Single swaps in a minibinder against a Clostridiaceae NUDIX protein

The binder covers a surface made of exposed strands, their connecting loops and the start of a helix, where aromatic side chains lie among charged ones. This surface belongs to the target, a NUDIX domain-containing protein from a Clostridiaceae bacterium. All structures and binding effects described here come from calculation, and none from experiment.

Target sequence: MLQQNCAGGIVFYKKQVLLTQNEKNEWSFPKGRIRGDRTPEQTALDSVLSDTGVNGEILNMAGTTSYEFFSIGRQCPVRNHVIWYTMLSHSDETDAADLHGVVRAVFFDFKEAIKQVTYSQDKSILMMAWQQFTE

Starting sequence of the 80-residue minibinder: MLSPAERELLRAVRLFAEWARRRGFRVEIALGDPPYRRLTSSDEDSTIYIPFADLRIGEEKIVPVTLNGRSLTLVITRIQ

In silico complex, binder last:
Amino acid sequence: MLQQNCAGGIVFYKKQVLLTQNEKNEWSFPKGRIRGDRTPEQTALDSVLSDTGVNGEILNMAGTTSYEFFSIGRQCPVRNHVIWYTMLSHSDETDAADLHGVVRAVFFDFKEAIKQVTYSQDKSILMMAWQQFTE
Amino acid sequence: MLSPAERELLRAVRLFAEWARRRGFRVEIALGDPPYRRLTSSDEDSTIYIPFADLRIGEEKIVPVTLNGRSLTLVITRIQ
Repeated sequence: MLQQNCAGGIVFYKKQVLLTQNEKNEWSFPKGRIRGDRTPEQTALDSVLSDTGVNGEILNMAGTTSYEFFSIGRQCPVRNHVIWYTMLSHSDETDAADLHGVVRAVFFDFKEAIKQVTYSQDKSILMMAWQQFTE
Repeated sequence: MLSPAERELLRAVRLFAEWARRRGFRVEIALGDPPYRRLTSSDEDSTIYIPFADLRIGEEKIVPVTLNGRSLTLVITRIQ
């Protein structure tokens, strides 16, 4: 089993939350692999920008998630560890990066975002980020 | 006769099916063409994420997979 470290952003604009939709119709948050000497913070900011066109400003670390997936290309299971940052955007304009498998990038009202997010683990981290954002 | 790319994809699917079976999932290859959608990502990182808590027993998930320009559609069923 391979180990993978990622960082991503839970981005707020007013009371709206940025979600990305992949080619499997799954809604989640923008993230990317931490590579080289890049920090998790820089990785999260770069991934949000490159996946969605959104310039985020980190407010705080929201938490971490960990899960397993199977990589068809690597032909093995991968344990993925993700560091999540709460971020602020000053705009709701998006530009989904189709070359990164991002079919759509959309700001949803928070209550709708909770319903749209595909996986329960992502719903949990969104709730944590929301609590921190509204404090 | 299967091409090298087709053999590689089937090998990857077989390995995934073994991994999934140990987690209480049955994997089947759907007959016919996969549901068409615009594919804009590289097939180098086709991934399958099935959180056990998000599927009920008997529930199915349809997952397209691609490797080296070849595609299959999988039907993944939670059985335990």

In the starting model, the binder's first helix lies against target Phe70 and its neighbours, while a long binder loop runs past target Ile72 and Phe69 to Tyr119. Each step makes one swap in the parent sequence, meaning the best design so far, and is compared with it.

In the aspartate 54 to serine variant, predicted recognition of the target is far poorer. Binder Asp54, in the long loop, rests against target Tyr119 and Ser120 and hydrogen bonds to both the backbone and side chain of Ser120. The variant cannot be placed reliably on the target. Serine is shorter and uncharged, and probably cannot reproduce these bonds.

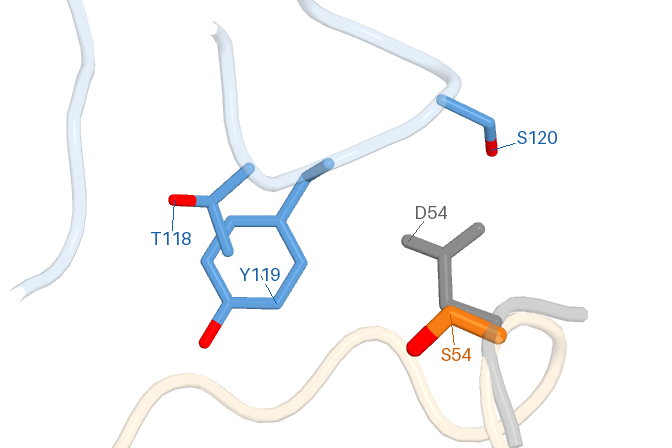
Aspartate 54 to serine, overlaid on the parent pose near target Thr118, Tyr119 and Ser120, with the old side chain gray, the new one orange and target residues blue. In every panel, a dashed line is a polar contact in that particular model; only those that persist from model to model count as bonds in the text.

The sequence containing serine 46 to threonine is predicted to bind with about the same tightness. Either residue at this loop position touches target Ile72 and forms a backbone-to-backbone hydrogen bond with it, which needs no particular side chain. A bond between binder Thr40 and target Glu23 disappears at little apparent cost. Ser46 stays.

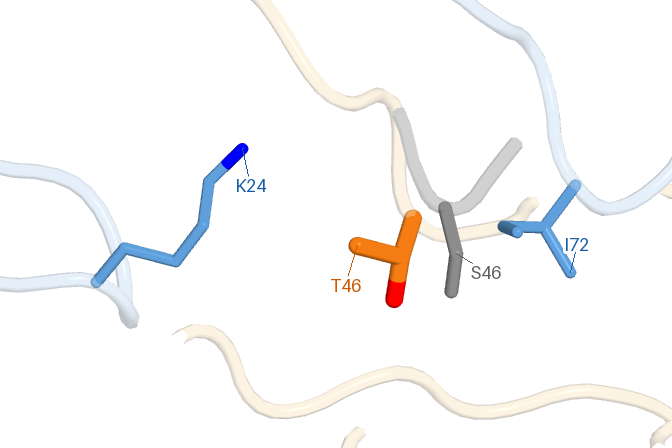
Serine 46 to threonine, with target Lys24 and Ile72.

With alanine 53 to isoleucine, the binder appears in the model to bind much less tightly. Binder Ala53 has no lasting contact with the target, yet the variant has no dependable bound arrangement. Lost contacts cannot explain this; a bulky, branched side chain may distort the loop beside Asp54. The swap is dropped.

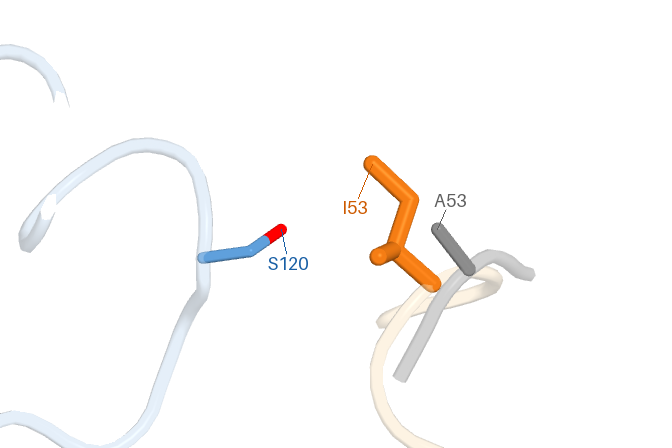
Alanine 53 to isoleucine, with target Ser120.

For arginine 37 to asparagine, the prediction is that binding is down. Binder Arg37, a loop residue, only grazes target Glu23 and Asn25, and with asparagine the docking becomes uncertain. A positive charge near Glu23 may help, although such faint contacts leave the cause open. Arg37 is kept.

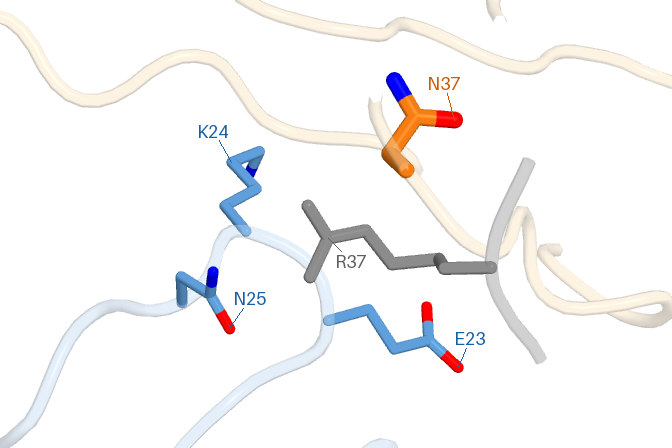
Arginine 37 to asparagine, overlaid on the parent pose near target Glu23, Lys24 and Asn25.

Should tyrosine 49 be changed to valine, recognition of the target is expected to deteriorate. Binder Tyr49 projects from the long loop against target Tyr67, Phe69 and Tyr119, whereas the variant finds no convincing position. Valine is hydrophobic but probably too small to span this aromatic cluster, and the parent sequence stands.

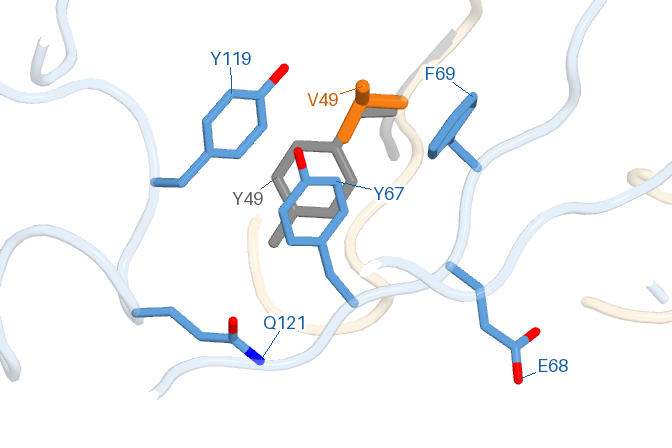
Tyrosine 49 to valine, with target Tyr67, Phe69 and Tyr119 among the residues drawn.

For the arginine 11 to glutamine variant, computed affinity holds roughly steady. Binder Arg11, on the first helix, hydrogen bonds to target Gln75, which glutamine merely brushes. Binder Leu39 also loses contact with target Glu23. Neither interaction seems essential, but the swap brings no gain and is set aside.

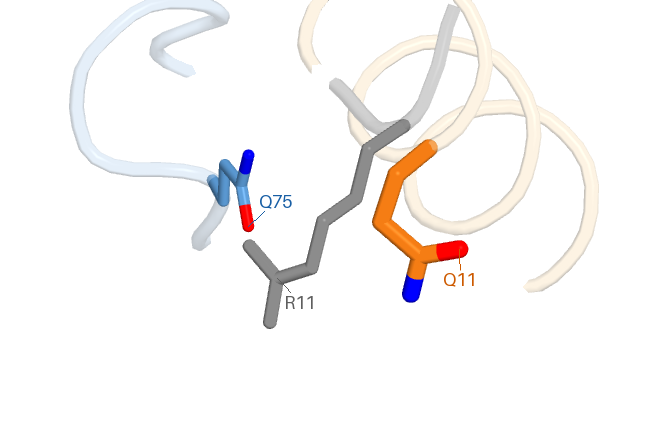
Arginine 11 to glutamine, with target Gln75.

In the serine 41 to leucine variant, modelled recognition is much poorer. Binder Ser41, in the loop, makes only glancing contact with target Glu23 and Leu99, and the leucine variant yields no trustworthy complex. A large nonpolar group may crowd this spot or disturb the loop's shape. Serine remains.

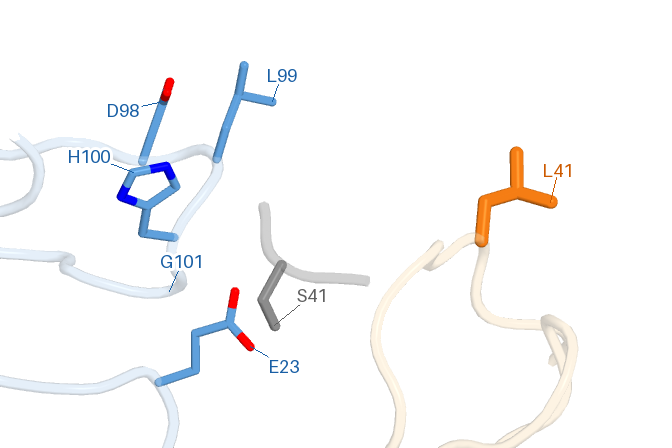
Serine 41 to leucine, overlaid on the parent pose near target Glu23 and Asp98 to Gly101.

The sequence containing aspartate 54 to asparagine is predicted to bind more loosely. The hydrogen bonds from binder Asp54 to target Ser120 give way to an uncertain placement of the whole binder. Asparagine has nearly the shape of aspartate, so the charged carboxylate, a strong hydrogen bond acceptor, is probably what counts. Asp54 is retained.

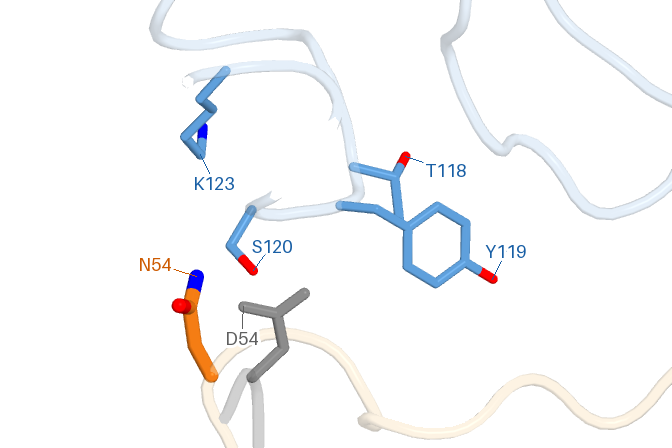
Aspartate 54 to asparagine, with target Thr118, Tyr119, Ser120 and Lys123.

With phenylalanine 16 to isoleucine, the modelled binder appears to bind far less tightly. Binder Phe16 reaches from the first helix to lie against target Phe70, and without it no clear binding mode emerges. Isoleucine keeps the hydrophobicity, which suggests that the ring's flat face and reach matter. The swap is discarded.

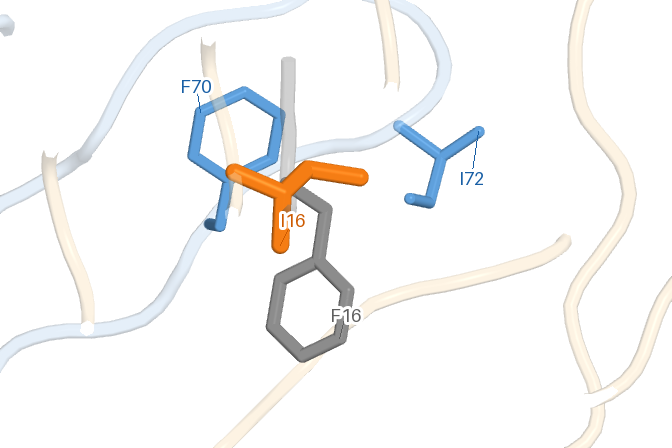
Phenylalanine 16 to isoleucine, with target Phe70 and Ile72.

The computed call for arginine 23 to methionine is that binding is down. Binder Arg23, further along the same helix, forms a salt bridge with target Glu68. Methionine is long but neutral, and the variant's position is poorly defined. The lost charge pairing is a plausible cause, and Arg23 stays.

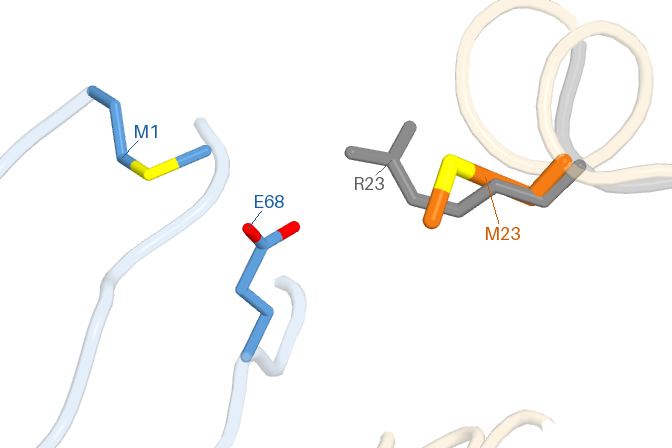
Arginine 23 to methionine, with target Met1 and Glu68.

Should tyrosine 49 become methionine, predicted recognition will deteriorate. The fit of binder Tyr49 against target Tyr67, Phe69 and Tyr119 is again replaced by an unreliable docking. Since neither a short nor a long nonpolar side chain substitutes, the cluster seems to favor an aromatic partner. Tyrosine is kept.

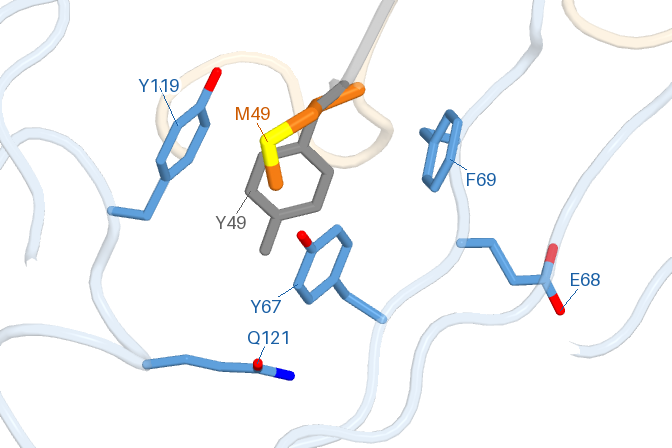
Tyrosine 49 to methionine, with target Tyr67, Phe69 and Tyr119 among the residues drawn.

For the serine 46 to alanine variant, predicted affinity holds about steady. Alanine no longer packs against target Ile72 but preserves the backbone bond to it, and binder Asp45 gains a hydrogen bond to target Ser71. As with threonine, the main chain seems to do the work. The parent sequence is unchanged.

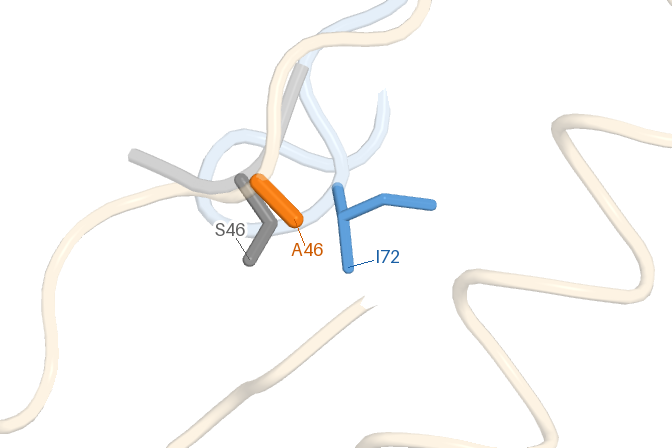
Serine 46 to alanine, with target Ile72.

In the threonine 66 to valine variant, computed recognition is better. This position, on the binder's second strand, scarcely reaches target Ile72 before or after, so direct contacts do not explain the gain. Valine suits strands and may steady this one, whose Val65 and Leu67 both meet Ile72. The variant becomes the parent sequence.

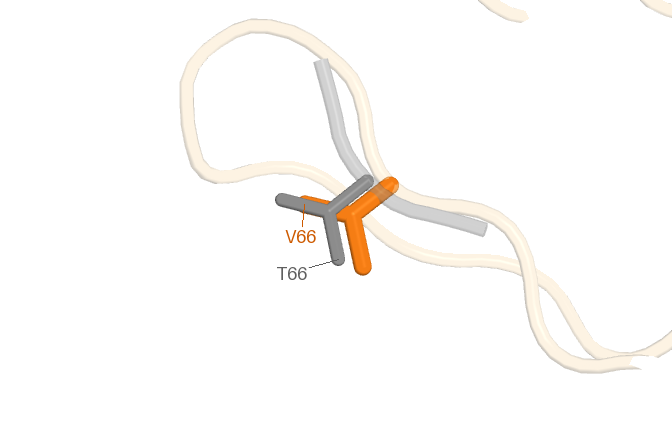
Threonine 66 to valine, with no target residue close enough to draw.

The sequence containing tyrosine 36 to glutamine, built on this new parent, is predicted to bind more loosely. Neither side chain at this binder loop position keeps in contact with the target. The effect is presumably indirect, perhaps because the ring supports the loop. Tyr36 stays.

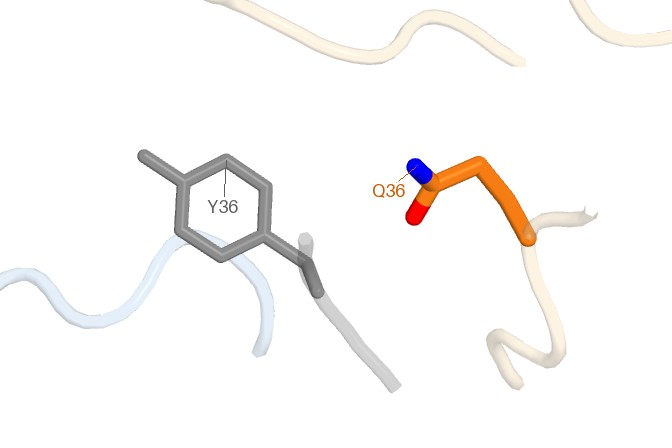
Tyrosine 36 to glutamine, with the parent overlaid on the new pose and no target residue close enough to draw.

With tyrosine 36 to glutamate, the binder appears by calculation to bind less tightly. Unlike tyrosine, glutamate just reaches target Glu23. Like charges could repel, but neutral glutamine also fares worse, so loss of the ring is the more economical explanation. This swap is not carried forward.

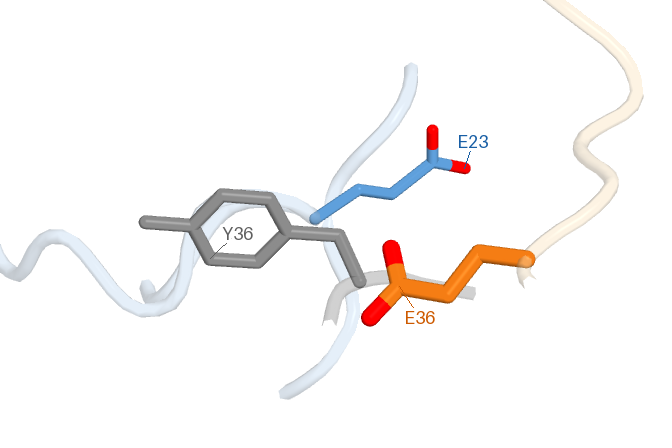
Tyrosine 36 to glutamate, with the parent overlaid on the new pose near target Glu23.

For alanine 53 to isoleucine, now made alongside Val66, the prediction is that binding is sharply down. In this parent, binder Ala53 lightly touches target Ser120, and isoleucine again leaves the complex ill defined. The same result in both backgrounds suggests little room for bulk here. Alanine remains.

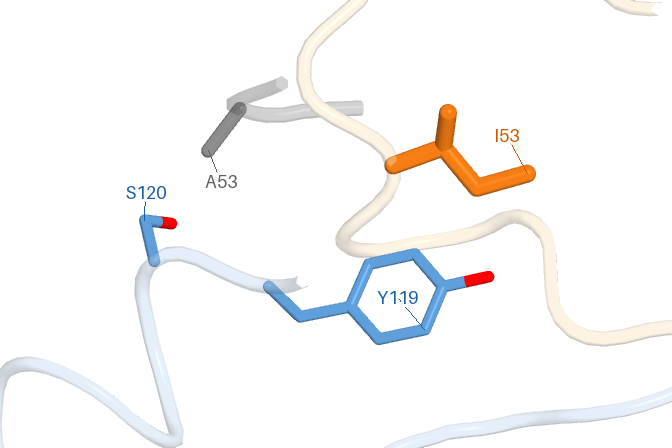
Alanine 53 to isoleucine, overlaid on the parent pose near target Tyr119 and Ser120.

Should aspartate 54 be changed to proline, recognition is expected to deteriorate. The binder still docks, but Pro54 keeps none of the contacts with target Tyr119 and Ser120. Binder Leu15 shifts from target Gln75 to Phe70, and binder Trp19 gains contact with target Glu68, evidently without compensating. Like serine and asparagine, proline lacks the carboxylate, and Asp54 is kept.

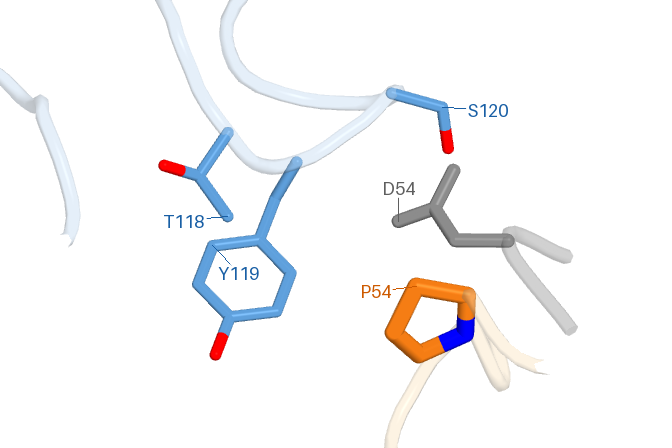
Aspartate 54 to proline, with target Thr118, Tyr119 and Ser120.

For the phenylalanine 52 to lysine variant, predicted affinity improves greatly. Neither residue at this binder loop position makes a persistent contact with the target, so the contacts offer no explanation. Replacing a hydrophobic ring with a solvent-friendly side chain may favor the loop conformation that presents Pro51 and Asp54. The swap is kept.

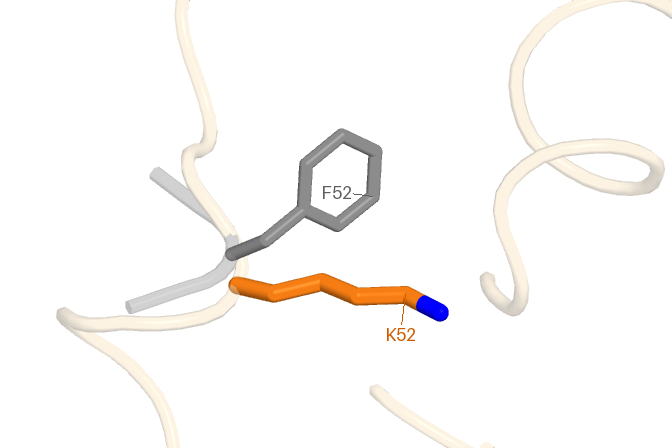
Phenylalanine 52 to lysine, with no target residue close enough to draw.

The best design overall carries threonine 66 to valine and phenylalanine 52 to lysine. It is predicted to bind far better than the starting design, and its interface is modelled with confidence.

Final sequence: MLSPAERELLRAVRLFAEWARRRGFRVEIALGDPPYRRLTSSDEDSTIYIPKADLRIGEEKIVPVVLNGRSLTLVITRIQ

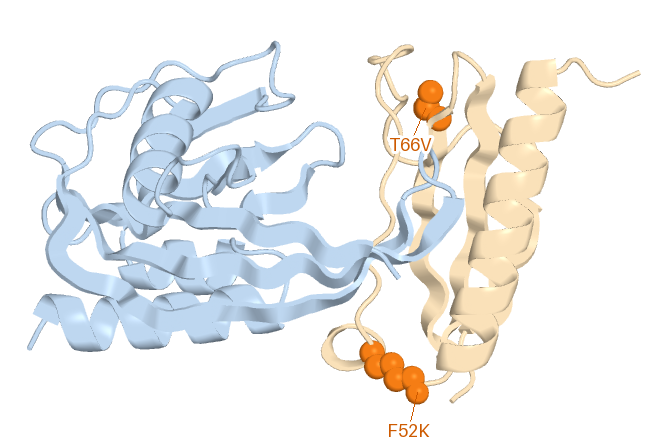
The final complex, with the target pale blue, the binder pale orange and the side chains that differ from the start as orange spheres.

The predictions favor a binder that meets this target's aromatic residues with rings of its own: Phe16 against target Phe70, and Tyr49 against target Tyr67 and Tyr119. They also favor aspartate at binder position 54, bonded to target Ser120. Binder residues 46 and 48 pair through their backbones with target Ile72 and Phe70, and serine, threonine or alanine serves at 46. Binder Trp19, Pro51, Val65, Leu67 and Lys61, the last paired with target Glu26, also line the final interface but are untested.

Around this core, the models prefer small residues at binder positions 41 and 53, tyrosine at 36, and arginine at 37 and 23, although the Arg23 salt bridge is absent from the final model. Position 11 tolerates glutamine. The swaps to avoid are those that remove the rings at 16, 36 or 49, take the carboxylate from 54, or add bulk at 41 or 53. Both predicted gains, Val66 and Lys52, come where the binder has little or no contact with the target, which suggests that supporting the binding residues is a useful way to improve this design.